# Nanobody substitutions against a threonyl-tRNA synthetase editing domain

The target was a threonyl-tRNA synthetase editing domain-containing protein from Gammaproteobacteria.

Target sequence: MKLLVFHAKSFRFEPEKRSSELGPEAPPPGSSEITDALVAFVHCEPRDANRRDAVIKQAVKYFEWLSRKRELSKFLLHSFAHLDEERAPPEVALDLLGTLAEQLRGKGFEVLETPFGWSLSWTLATPGHPHAKTFKVL

Starting nanobody, numbered sequentially along the chain: QVQLQESGGGLVQAGGSLRLSCAASGTTLDDYAVGWYRQAPGKERELVAGIVTEKYTYYADSVKSRFTISRDNAKNTVYLQMNSLKPEDTAVYYCAARKLSYFGSSYWGQGTQVTVSS

Co-folded model of the target and the binder:
Amino acid sequence: MKLLVFHAKSFRFEPEKRSSELGPEAPPPGSSEITDALVAFVHCEPRDANRRDAVIKQAVKYFEWLSRKRELSKFLLHSFAHLDEERAPPEVALDLLGTLAEQLRGKGFEVLETPFGWSLSWTLATPGHPHAKTFKVL
Amino acid sequence: QVQLQESGGGLVQAGGSLRLSCAASGTTLDDYAVGWYRQAPGKERELVAGIVTEKYTYYADSVKSRFTISRDNAKNTVYLQMNSLKPEDTAVYYCAARKLSYFGSSYWGQGTQVTVSS
């Protein structure tokens, strides 16, 4: 699992086109913007299918650490299968992301998810310091 | 309304076996990721085993090779076969199902007690 995480001053998105049968037929109602949050672009890898529990535990620990270091308690999780040539099957990616979101919510974090199976337009505003982004391979 | 009902818990001697069942009503489990979780007194709830499709199964290291998760879509039921049970496996076991969709809610059963005597 590859994680590209930003400190977002703001992140706004709009679902534009359904790209998978696993996507809802209509984009769900709710917030299409989050502010002062950790926005994670999550690439699920083929090997994650065989180590689900381990990779989720590692991801939760990493996000808890980032939350403390950045003093941010809000997350947005975005499925982003463009950080490598190979990717997990979509069903596995959807399960990993959904479970990660649920476990973070269970630890008291506010968690938003972008609609899986939809192509999005999005805008990201980051502060101009070196800690505004991190990359982690799990 | 989606409801999950666990059954098959009970008291068993160490080395014994139990089969837990999770029957769903109000939906079909075809489009769900289903997991078995357990919680011992004073401990966090932990994933024991999960099944996403018939292809993708997951196990905690502590139960790997002893437990087998399976699904029977015709009976709308997920099973956890628990073999070579140890006192450390004593917990309340919960079934949870999450729809494989962006807005997929999680549904939880009420739990079934498993007690393994030494």

All structures and binding outcomes here were computed, and none was checked by experiment.

## Round 1: Y58F, L100F, F103S

Together, Y58F in CDR2 and L100F and F103S in CDR3 weakened predicted affinity for the target. Neither the starting nanobody nor this variant could be placed reliably on the target, so no contacts explained the drop.

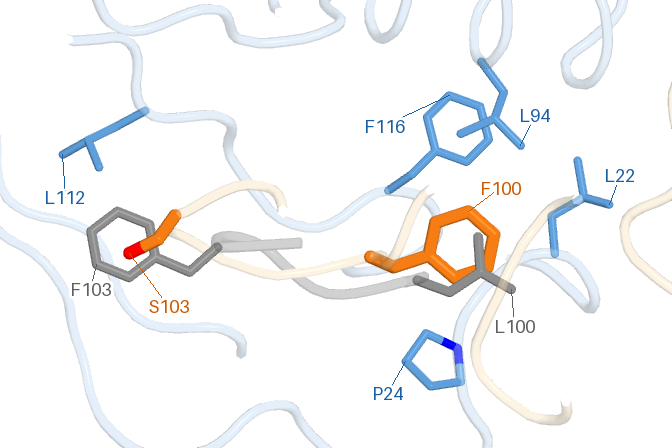
L100F and F103S near target Leu22, Leu94 and Leu112, with the old binder laid onto the new pose (old side chains gray, new ones orange, target residues blue). These views use one predicted model apiece and draw its polar contacts as dashes; the text goes by what most predictions agree on, which may be fewer bonds.

## Round 2: Y58N, R98K, S106P

Y58N, R98K and S106P weakened modelled binding. They removed a ring from CDR2 and, in CDR3, shortened a basic side chain and constrained the backbone. The binding geometry remained uncertain, and the starting design stayed the parent sequence.

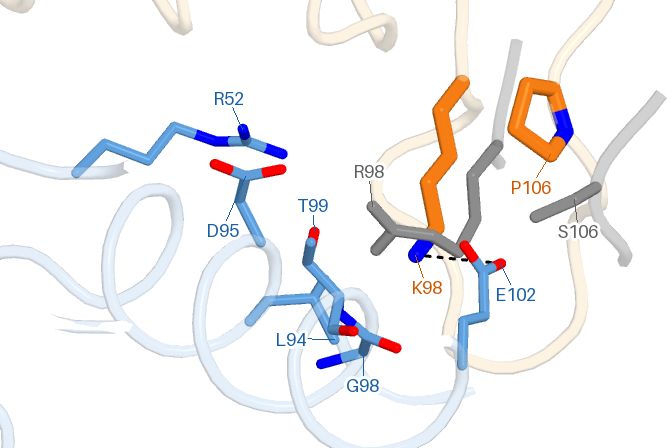
R98K and S106P near target Asp95, Gly98 and Glu102.

## Round 3: Y58F, R98K

Relative to the parent sequence, Y58F and R98K were predicted to be detrimental to binding. Both substitutions were conservative, keeping a ring and a positive charge respectively. With no dependable pose, the cause was unclear, and neither was kept.

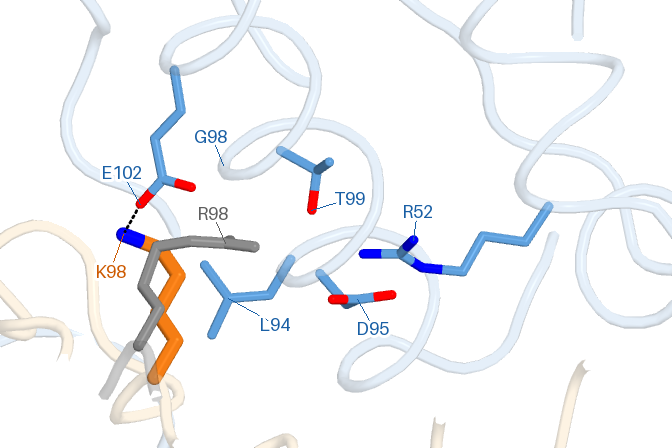
R98K near target Leu94, Asp95, Gly98 and Glu102.

## Round 4: R98K, S101G

Owing to R98K and S101G, the modelled complex weakened. Glycine removed a small polar side chain and allowed CDR3 more backbone freedom, but the nanobody still found no clear position. The pair was dropped.

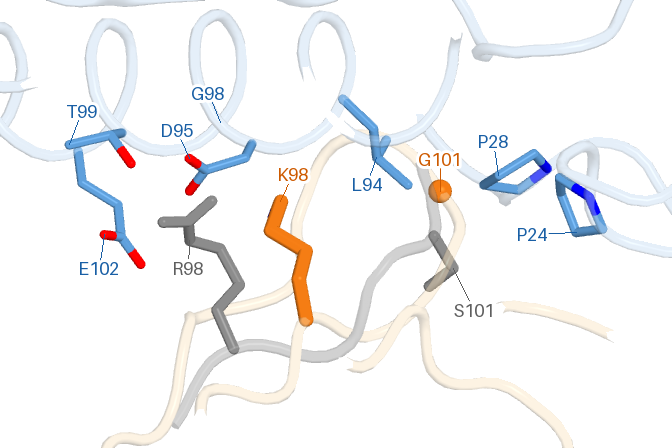
R98K and S101G near target Pro24, Pro28, Leu94 and Glu102.

## Round 5: R98K, L100F

Once R98K and L100F were introduced, the predicted interaction weakened. Pairing lysine with a larger, aromatic side chain in CDR3 gave no trustworthy contacts to interpret, and the parent sequence was unchanged.

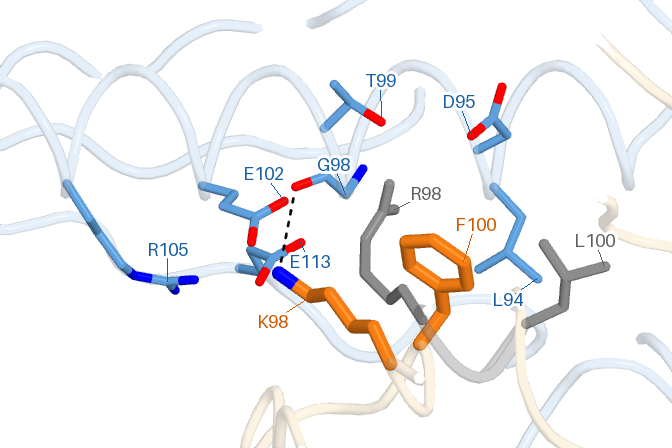
R98K and L100F near target Leu94, Glu102, Arg105 and Glu113.

## Round 6: L100F, S101G, F103I

Introducing L100F, S101G and F103I raised the binder's predicted affinity, and this variant became the parent sequence. A credible pose emerged, with binder Phe100 against target Leu22 and Leu94, a hydrophobic pair well suited to an aromatic ring. Binder Gly101 grazed those leucines and target Pro24, Pro28, Pro115 and Phe116, while binder Ile103 rested on target Glu113.

Glycine may have let CDR3 lie close to this nonpolar surface. However, L100F and S101G had each appeared in weaker variants, and the gain could be assigned only to the combination.

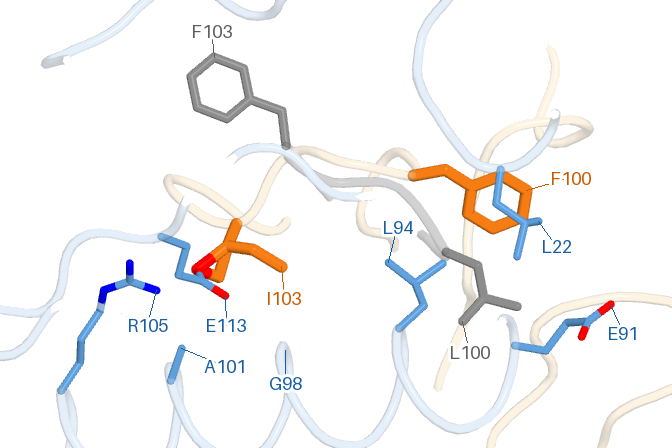
L100F and F103I near target Leu22, Leu94, Arg105 and Glu113.

## Round 7: Y56F, Y102M

Y56F and Y102M greatly weakened predicted affinity and were discarded. Binder Tyr56 had lain against target helix residues Glu91 and Val92, and binder Tyr102 against target loop residues Pro24, Pro28 and Pro29. The variant had no reliable pose. Aromatic rings stack well on prolines, so losing the Tyr102 ring was a plausible cost, although the missing Tyr56 hydroxyl may also have mattered.

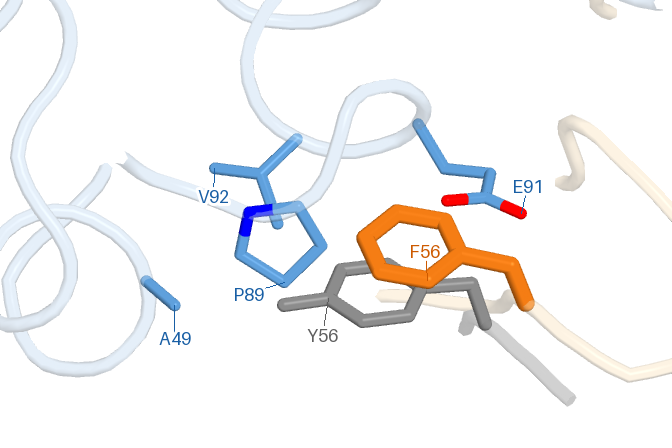
Y56F near target Pro89, Glu91 and Val92.

## Round 8: Y58F, Y102F, G104Y

Y58F, Y102F and G104Y weakened computed binding and were not kept. Binder Tyr58 had contacted target Arg52 and hydrogen-bonded to target Asp95, and binder Gly104 had brushed target Arg105 and Glu113. The substitutions stripped hydroxyls from Tyr58 and the proline-facing Tyr102 and added bulk at 104. Placement became uncertain, leaving the cause unresolved.

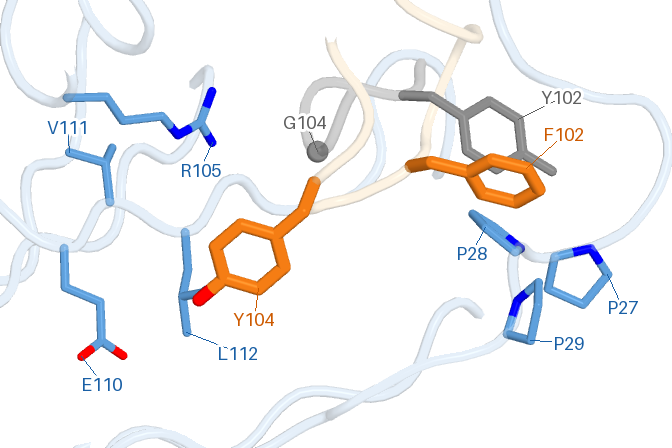
Y102F and G104Y near target Pro28, Pro29, Arg105 and Leu112.

## Round 9: T53Y, F100I

T53Y and F100I were expected to be detrimental to binding, so the parent sequence stood. Binder Thr53 had only skimmed target Leu22 and Glu91, and tyrosine may have been too large there. Branched isoleucine may also have covered target Leu22 and Leu94 less well than the flat Phe100 ring. No firm pose remained to distinguish these possibilities.

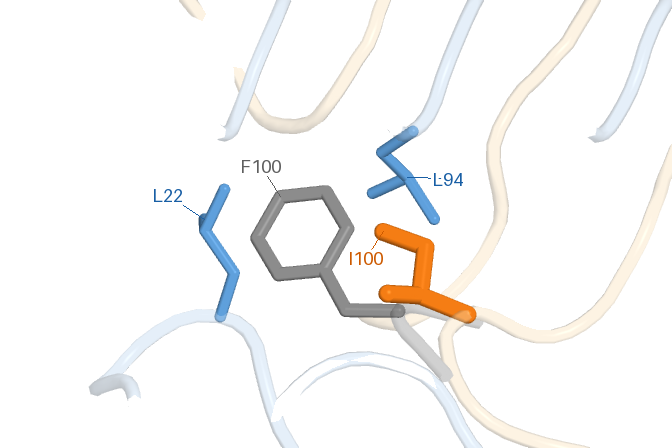
F100I near target Leu22 and Leu94.

## Round 10: T53L, G101L, I103F

With T53L, G101L and I103F, the modelled complex weakened sharply, and the set was dropped. Each substitution enlarged a binder residue already touching the target, and the defined pose was lost. Crowding was a reasonable inference, especially where binder Gly101 had sat near the target's leucines and prolines.

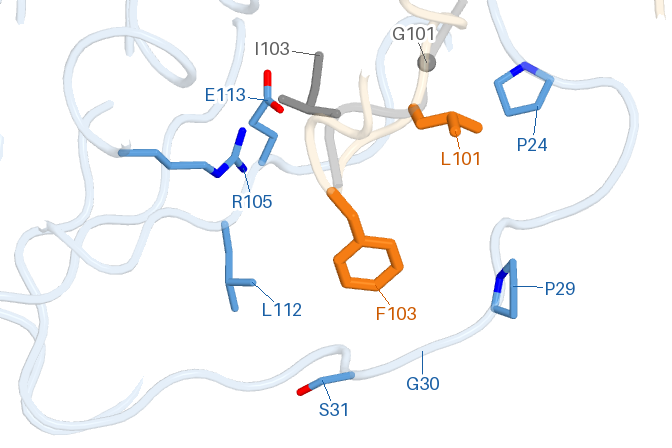
I103F and G101L near target Pro24, Pro29, Arg105 and Glu113.

## Round 11: A33T, Y58F, R98K

Once A33T, Y58F and R98K were introduced, the predicted interaction strengthened greatly, and all three entered the parent sequence. Binder Arg98 had rested on target Gly98, whereas Lys98 formed a salt bridge with target Glu102, despite the like charge of target Arg105 nearby. In CDR1, Thr33 lightly touched target Leu94, where alanine had made no steady contact.

Binder Phe58 stayed against target Arg52 and Asp95 but lost the hydrogen bond to Asp95, which binder Tyr56 now supplied. Binder Thr53 also settled against target Glu91. Y58F and R98K had fared worse in round 3, so their value apparently depended on the remodelled CDR3, on A33T, or on both.

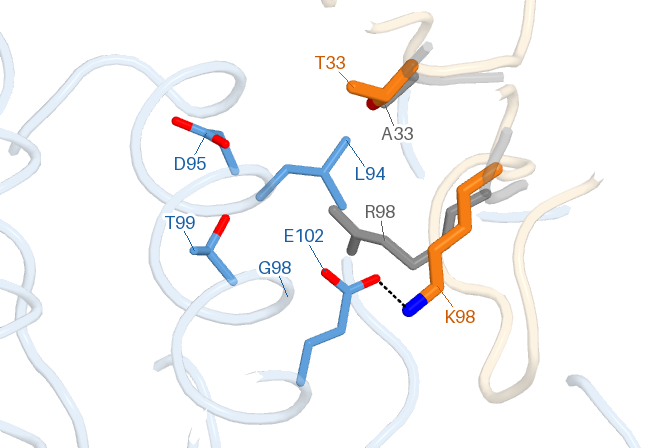
R98K and A33T near target Leu94, Gly98 and Glu102.

## Round 12: Y56N, F100W, S106T

Introducing Y56N, F100W and S106T lowered predicted affinity substantially, and none was retained. The pose became unreliable. Asparagine was probably too short to replace binder Tyr56 across target Glu91, Val92 and Asp95, and tryptophan may have been too large for the target's leucine pair. Binder Ser106 had only grazed target Glu102.

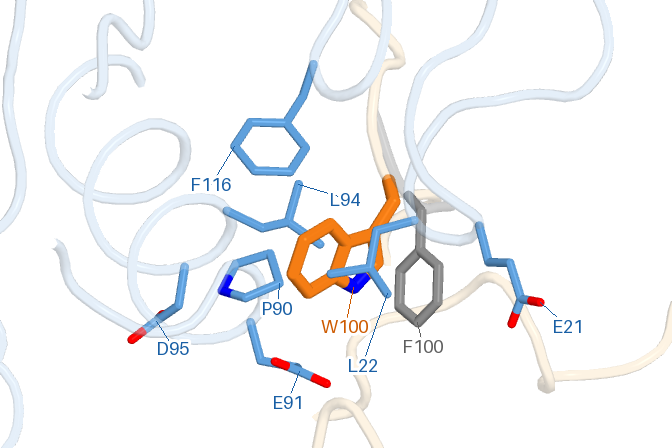
F100W near target Leu22, Leu94 and Phe116, with the variant laid onto the earlier design's pose.

## Round 13: T33W, G101N

T33W and G101N greatly weakened computed affinity and were set aside. Binder Thr33 and Gly101 had both made glancing contact with target Leu94. With larger residues the nanobody could no longer be placed with confidence, suggesting that light contact did not mean spare room.

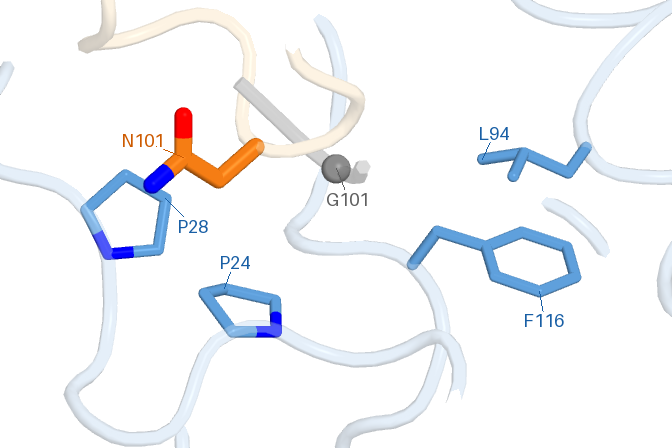
G101N near target Pro24, Pro28, Leu94 and Phe116, with the variant laid onto the earlier design's pose.

## Round 14: F58N, F100M

F58N and F100M weakened modelled binding by a wide margin and were dropped. They removed two binder rings, one against target Arg52 and Asp95 and the other against target Leu22 and Leu94. No clear pose survived, perhaps because small, polar asparagine and flexible methionine could not supply the same flat surfaces.

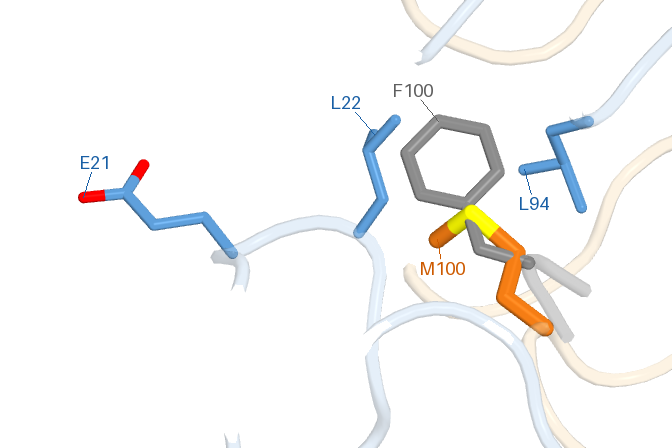
F100M near target Glu21, Leu22 and Leu94.

## Round 15: D30S, K55R, F100R

Relative to the parent sequence, D30S, K55R and F100R were predicted to be strongly detrimental and were not kept. Binder Arg55 gained a salt bridge with target Glu91, which lysine had only brushed, and binder position 30 made no steady contact either way. Binder Arg100 still lay against target Leu22 and Leu94. Placing a charge on that hydrophobic patch probably cost more than the salt bridge returned.

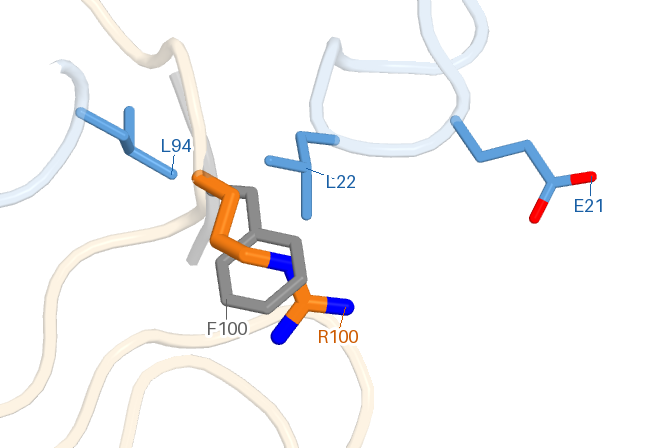
F100R near target Glu21, Leu22 and Leu94.

## Round 16: I103T, S106N

Owing to I103T and S106N, the modelled complex strengthened greatly, and both joined the parent sequence. Binder Ile103 had simply leaned on target Glu113. Thr103 contacted target Leu112 as well and hydrogen-bonded to target Arg105 and the Glu113 backbone. Threonine kept a branched shape while adding a hydroxyl, which seemed to suit this polar site.

Binder Asn106 sat more firmly on target Glu102 than serine had and hydrogen-bonded to it through its own backbone. Binder Lys98 moved its salt bridge from target Glu102 to Glu113 and came against target Gly98, while binder Tyr102 regained contact with target Pro29. Neither substitution was tested alone.

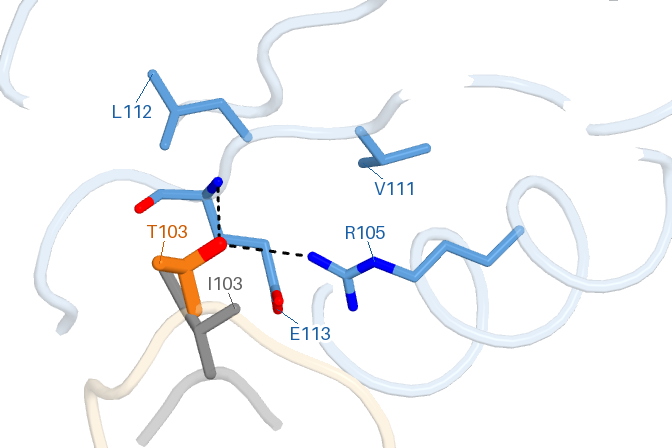
I103T near target Arg105, Val111, Leu112 and Glu113.

## Round 17: Y56E, F100L

Once Y56E and F100L were introduced, the predicted interaction weakened sharply, and the pair was discarded. Glutamate replaced binder Tyr56 beside target Glu91 and Asp95, where repulsion was likely, and leucine offered less surface to target Leu22 and Leu94. The new pose was too uncertain to confirm either explanation.

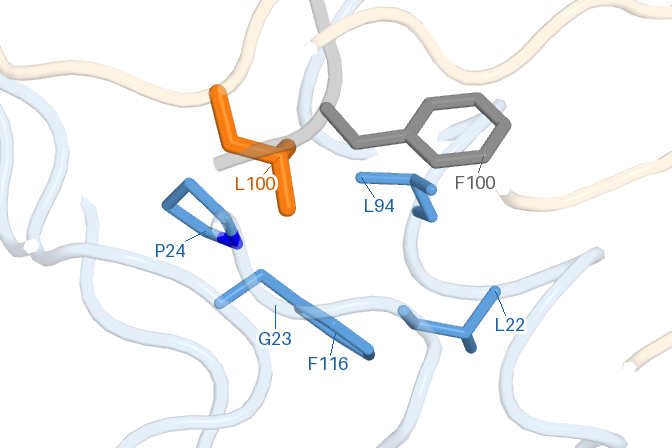
F100L near target Leu22, Pro24, Leu94 and Phe116.

## Round 18: Y56A, F100L, G101A

Introducing Y56A, F100L and G101A greatly lowered predicted affinity, and the parent sequence was retained. The binder lost the Tyr56 side chain that had bonded to target Asp95, lost the Phe100 ring, and gained a methyl at 101. Any of these could have explained why it no longer had a well-defined position.

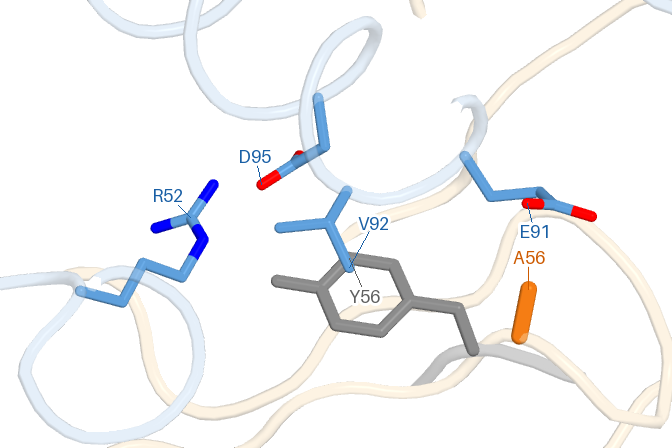
Y56A near target Arg52, Glu91, Val92 and Asp95.

## Final design: A33T, Y58F, R98K, L100F, S101G, F103T, S106N

The best design came from round 16. Its predicted binding was far better than that of the starting nanobody, and its interface was modelled with confidence.

Final sequence: QVQLQESGGGLVQAGGSLRLSCAASGTTLDDYTVGWYRQAPGKERELVAGIVTEKYTFYADSVKSRFTISRDNAKNTVYLQMNSLKPEDTAVYYCAAKKFGYTGSNYWGQGTQVTVSS

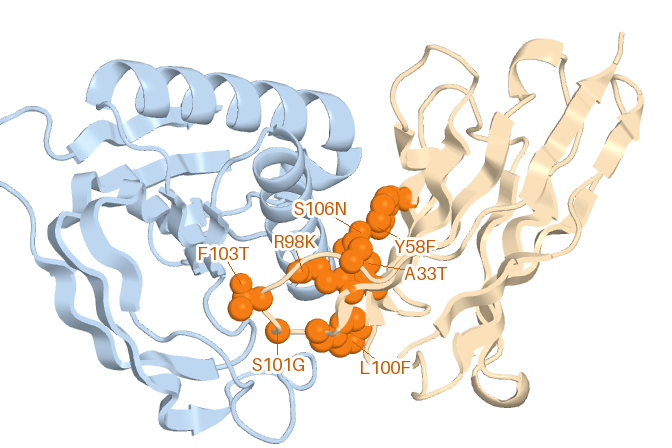
The whole final complex, with the target pale blue, the binder pale orange and side chains that differ from the start as orange spheres.

## What the predictions favored

In CDR3, the predictions favored phenylalanine at binder position 100 against target Leu22 and Leu94, glycine at 101, and tyrosine at 102 against target Pro24, Pro28 and Pro29. Polar contacts flanked this stretch: binder Lys98 paired with target Glu113, binder Thr103 and the Gly104 backbone hydrogen-bonded to target Arg105 and Glu113, and binder Asn106 engaged target Glu102.

In CDR2, they favored tyrosine at 56, covering target Glu91 and Val92 and bonding to Asp95, and an aromatic ring at 58 against target Arg52 and Asp95. Compact binder Val52 and Thr53 added contact with target Glu91.

They disfavored variants with bulky residues at binder positions 33, 53 or 104, a side chain at 101, a short or acidic residue at 56, or any tested replacement of Phe100 or Tyr102. Because substitutions always came in groups, each of these preferences was inferred from combinations.